A minibinder against bacterial uridine kinase

The target was bacterial uridine kinase.

Target sequence: MTAVQSLLQHIAESTRIVAIDGRSASGKTTIASEMADVLGATIIHMDDFFLPLPLRTEARYREAGGNVHYERFIEEVLPGLENHEVFYYHRFDCSKMAYADELVRVDASRLVVVEGAYSLSPCFGHYYDFSVFMDIEAEEQMRRIVKRNGEERAEAFKTRWIPLEEAYFTATETAKRADLILDGAML

Starting binder sequence: SFYDNLSLSELEELRAEGKEQYEEYREILERRGASPEAFAALESSYEAFMEEIEEAMEEAEEQQ

All structures and binding effects here are model predictions, and experiments might show something different.

We began with E52D, in the binder's second helix, which was classed as affinity-neutral in the prediction. E52 had packed against the target's T57 and E58 and hydrogen-bonded to the E58 backbone, despite the neighbouring like charge. The shorter aspartate only grazed both residues, at no apparent cost. The starting design remained the incumbent, our best so far.

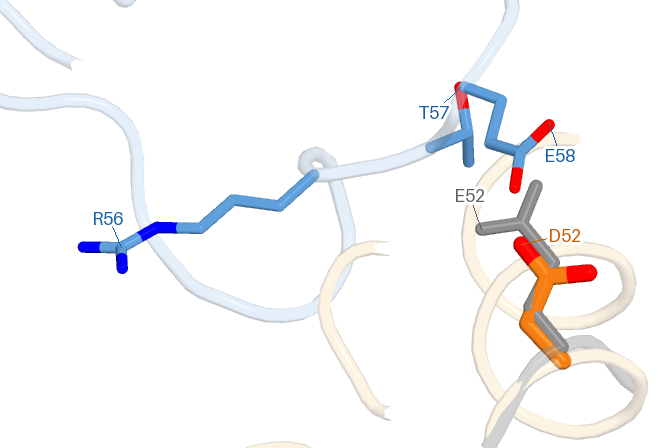
E52D near the target's R56, T57 and E58, with the old side chain gray, the new one orange and target residues blue. The close-ups each come from a single predicted structure, whose polar contacts are dashed; some don't hold up in repeat predictions, and the text doesn't count them.

The E24R variant, modelled with the target, seemed no different as a binder. On the first helix, arginine lay against the target's Y99 just as glutamate had, while the binder's Y25 gained a hydrogen bond to the target's H69. Position 24 apparently tolerated either charge, and we kept the glutamate.

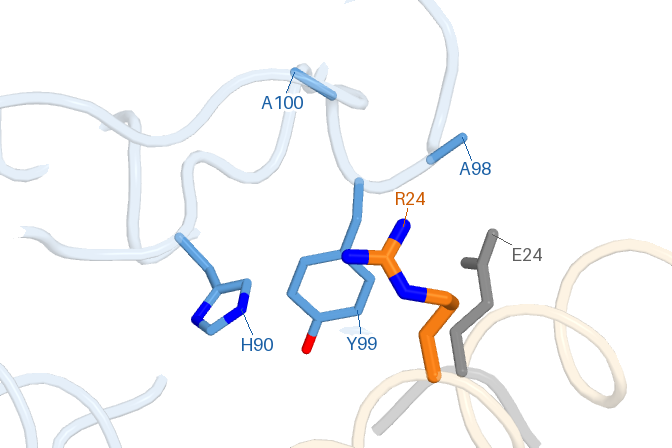
E24R with the target's H90, A98, Y99 and A100.

After Y3F, in the binder's opening loop, predicted affinity was lower. Tyrosine had hydrogen-bonded to the backbone of the target's R56, which phenylalanine, lacking the hydroxyl, hardly reached. The binder's S1 picked up a contact with the target's E58, but its F2 came off the target's Y61. Y3 may have helped position this loop, and it stayed.

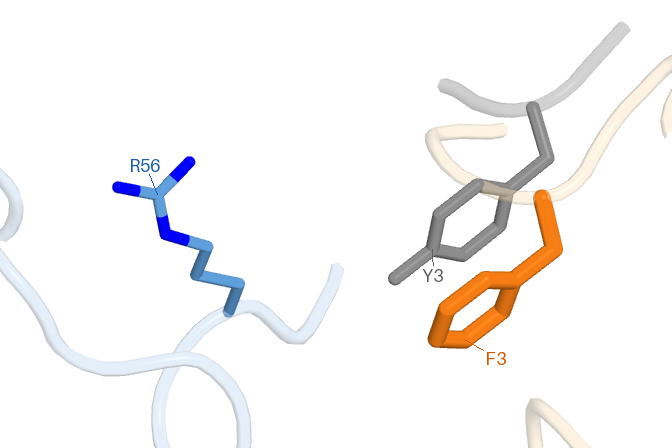
Y3F beside the target's R56.

Under A38R, the modelled interface became stronger. Alanine, on the second helix, had made no lasting contact, whereas arginine reached the target's E71 and formed a salt bridge with its E75. The binder's R32 gave up its own bridge and packing with E75, so the bridge effectively changed hands. The binder's Y25 also bonded to the target's H69, and its Y46 settled against the target's P54. A long, positive side chain plausibly suited this acidic patch, and the variant became the incumbent.

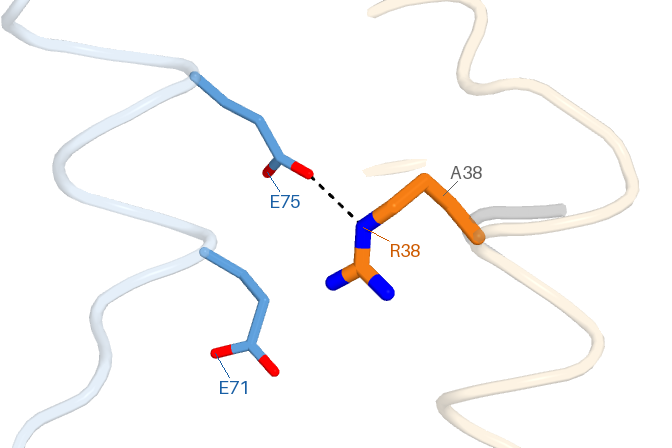
A38R with the target's E71 and E75.

Predicted binding held with A48V. Both side chains, on the second helix, rested against the target's T57, and the binder's R38 added packing on the target's E75. The extra bulk brought no clear benefit, so the incumbent stood.

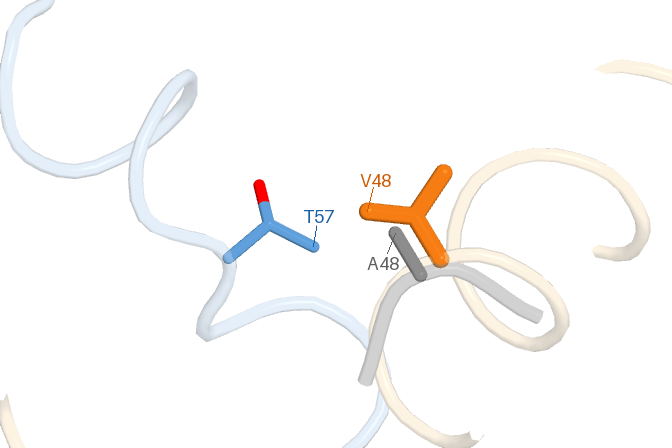
A48V beside the target's T57.

For R31H, on the first helix, the computed verdict was affinity-neutral. Arginine had only brushed the target's H90, and histidine found no steady partner. The bond from the binder's Y25 to the target's H69 also disappeared, without evident penalty. We retained R31.

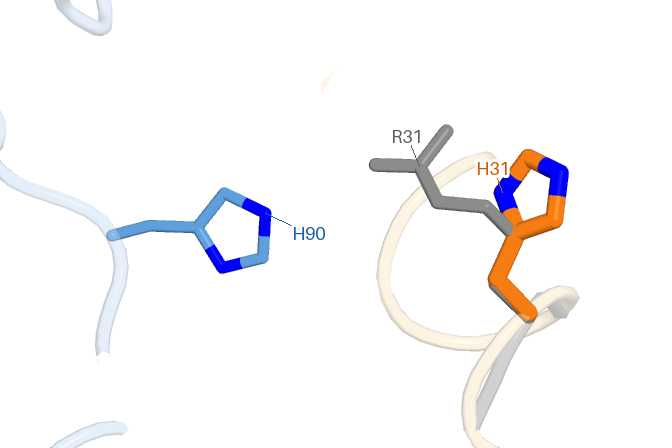
R31H near the target's H90.

The R31S variant likewise looked no different as a binder in the model. Serine also lost the faint touch on the target's H90. Taken together, the two replacements suggested that position 31 contributed little to this incumbent, which was unchanged.

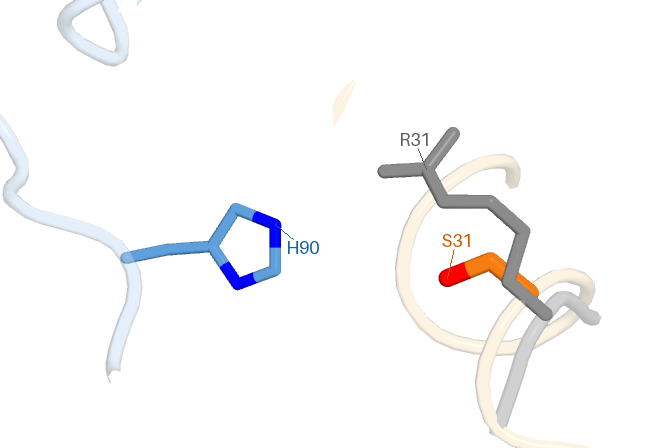
R31S near the target's H90.

After I28N, expected affinity was about the same. Isoleucine, on the first helix, had packed against the target's H90 and Y99, while the polar asparagine merely skimmed its E75. Elsewhere, the binder's Q21, E24 and Y25 lost packing on the target's F92, Y99 and R72, respectively, while its E17, Y25 and R32 gained packing on the target's L53, L55 and E75. These exchanges may have balanced out. I28 stayed.

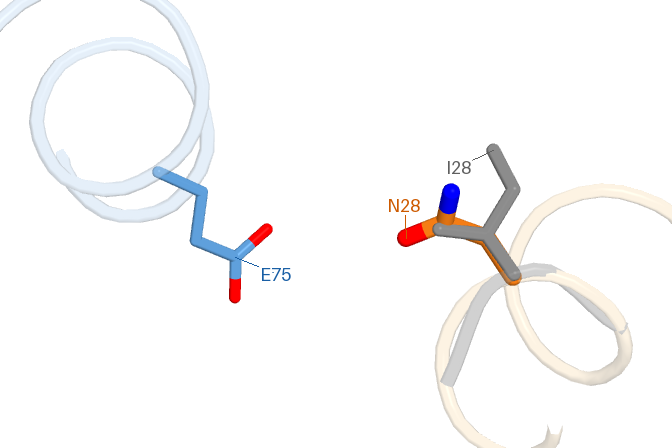
I28N near the target's E75, with the old binder laid onto the new pose.

Under Y22L, the predicted interface became far weaker. This first-helix tyrosine had packed on the target's P54, and with leucine the binder could not be placed reliably. Aromatic rings stack well against proline, so the loss of that flat face was a plausible cause, though there were no trustworthy new contacts to inspect. We kept Y22.

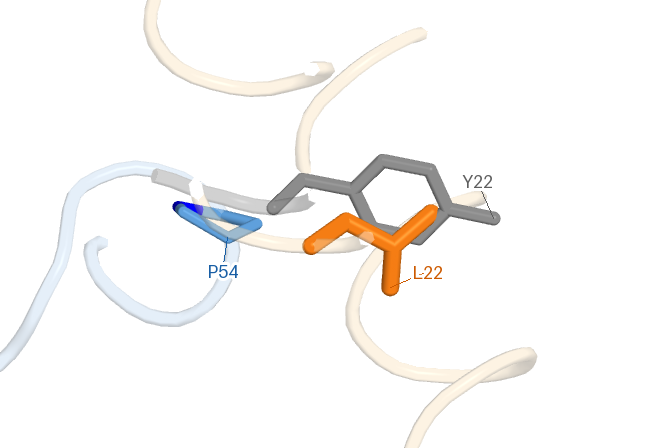
Y22L beside the target's P54.

Modelled binding held with R32N. Arginine, on the first helix, had hydrogen-bonded to the backbone of the target's E75 and packed on its E76. Asparagine hydrogen-bonded to E76 instead. With the binder's R38 supplying the salt bridge, a neutral polar group seemed sufficient here, but it did not displace the incumbent.

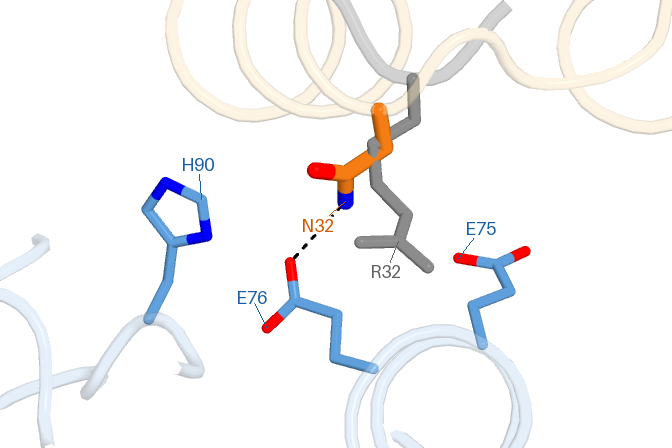
R32N with the target's E75, E76 and H90.

G18V was classed as strongly affinity-reducing in the prediction. The glycine, on the first helix, had made only glancing contact with the target's L53 and P54, and valine left no dependable binding arrangement. Probably the absence of a side chain let the helix approach closely, and a branched one got in the way. G18 remained.

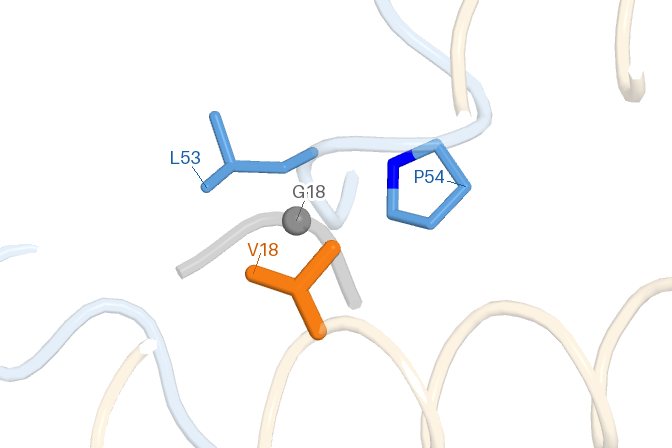
G18V with the target's L53 and P54.

The Y25S variant, modelled in the complex, seemed a much weaker binder. From the first helix, tyrosine had hydrogen-bonded to the target's H69 and E75 and packed against its H69, R72 and Y99. Serine scarcely reached the target's P52, L55 and H69, and the binder shifted. Its I28 moved from the target's H90 and Y99 to E71, R72 and E75, and its F2 left the target's Y61. A hydroxyl without the ring's reach and surface apparently could not anchor the helix. We kept Y25.

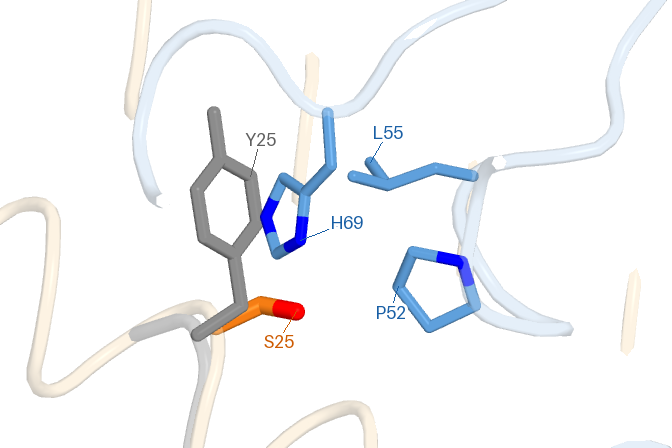
Y25S with the target's P52, L55 and H69, the old binder laid onto the new pose.

After Y3Q, computed affinity was lower. In this incumbent, Y3 only grazed the target's R56, and glutamine made no consistent contact. The binder's R38 gained packing on the target's E75, but, as with Y3F, its F2 lost the target's Y61. That shared loss suggested that tyrosine supported the loop beyond any direct hydrogen bond, and Y3 again stayed.

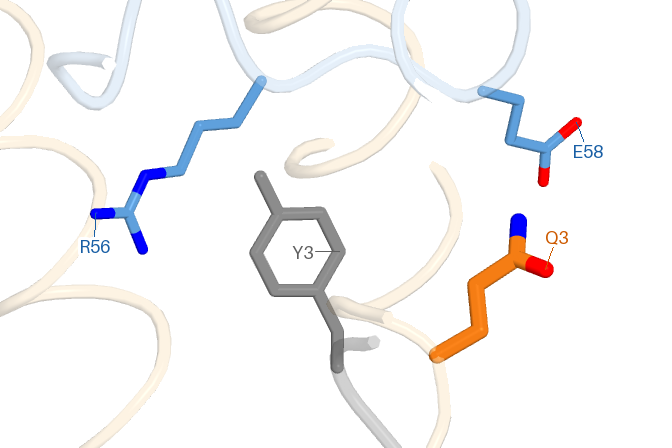
Y3Q near the target's R56 and E58.

Under E52V, the modelled interface became weaker. Valine lost glutamate's packing on the target's T57 and E58 and its bond to the E58 backbone. The binder's A48 and Y25 also came away from the target's T57 and Y99, respectively. Since aspartate had been tolerated earlier with little contact, the trouble may have been the branched, nonpolar side chain or these wider losses. E52 was retained.

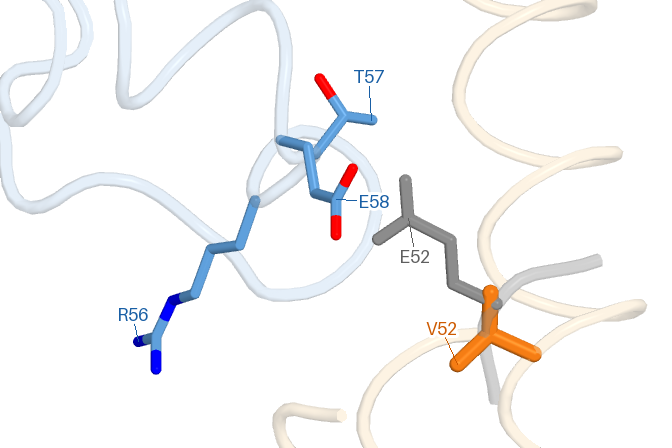
E52V with the target's R56, T57 and E58.

Predicted binding worsened sharply with E17W. Glutamate, on the first helix, had lightly touched the target's L53, and tryptophan yielded no credible placement of the binder. The contacts did not explain this, though crowding by the large ring was one possibility. The incumbent stood.

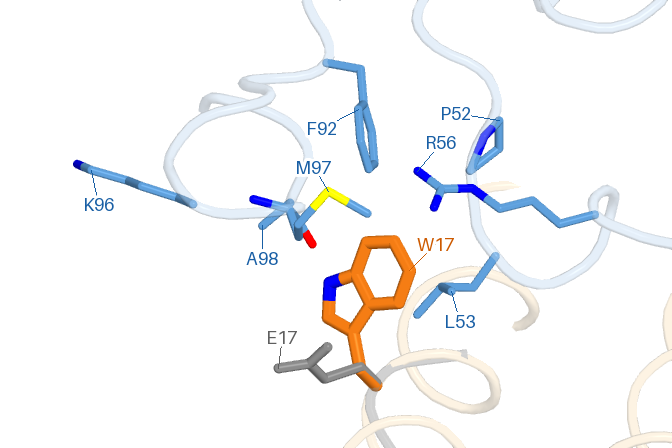
E17W with the target's P52, L53, R56, F92, K96, M97 and A98, the variant laid onto the earlier design's pose.

For F2I, the computed verdict was affinity-enhancing. In the opening loop, phenylalanine had packed on the target's Y61 and R160, with its backbone hydrogen-bonded to R160. Isoleucine gave up R160, kept Y61 and added the target's T57. The binder's Y3 regained its bond to the target's R56 backbone, while its Y25 lost the bond to the target's H69 and its A48 left T57. The compact hydrophobic side chain may have seated the loop better, and this became the incumbent.

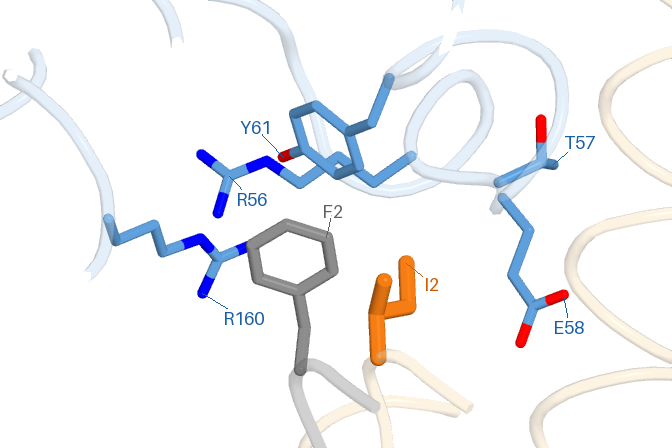
F2I with the target's R56, T57, E58, Y61 and R160.

The best design overall therefore carried A38R+F2I. It was predicted to bind far better than the starting design, with a confidently modelled interface.

Final binder sequence: SIYDNLSLSELEELRAEGKEQYEEYREILERRGASPERFAALESSYEAFMEEIEEAMEEAEEQQ

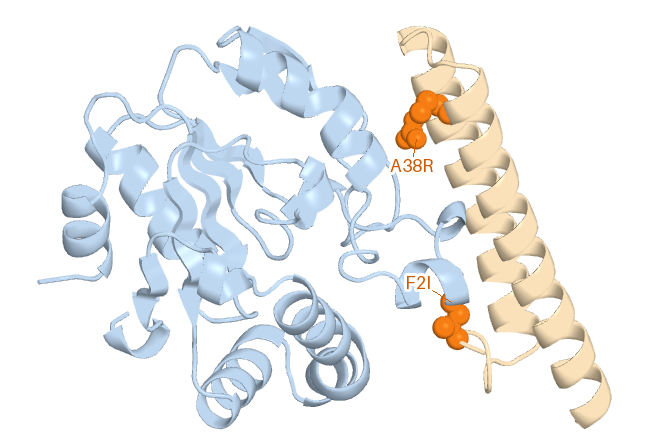
The final complex, with the target pale blue, the binder pale orange and side chains that differ from the start as orange spheres.

So what did the predictions favor against this target? Around its L53 and P54, they favored the binder's aromatic Y22, with room preserved by G18. The binder's L14, Q21, Y46 and F49 also packed there, with Q21 bonding to the target's L53 and M97 backbones, although none of these four was varied. The binder's Y25 offered a ring for the target's H69, R72 and Y99 and a hydroxyl for its E75. Arginine at binder position 38 suited the target's acidic E71 and E75. Along the target's R56, T57, E58 and Y61, the preference was for isoleucine at binder position 2, tyrosine at 3 and an acidic residue at 52.

Binder positions 24, 28, 31, 32 and 48 tolerated the replacements tried. The predictions argued against replacing Y3 or putting valine at 52, and most strongly against adding bulk at 17 or 18 or removing the rings at 22 and 25.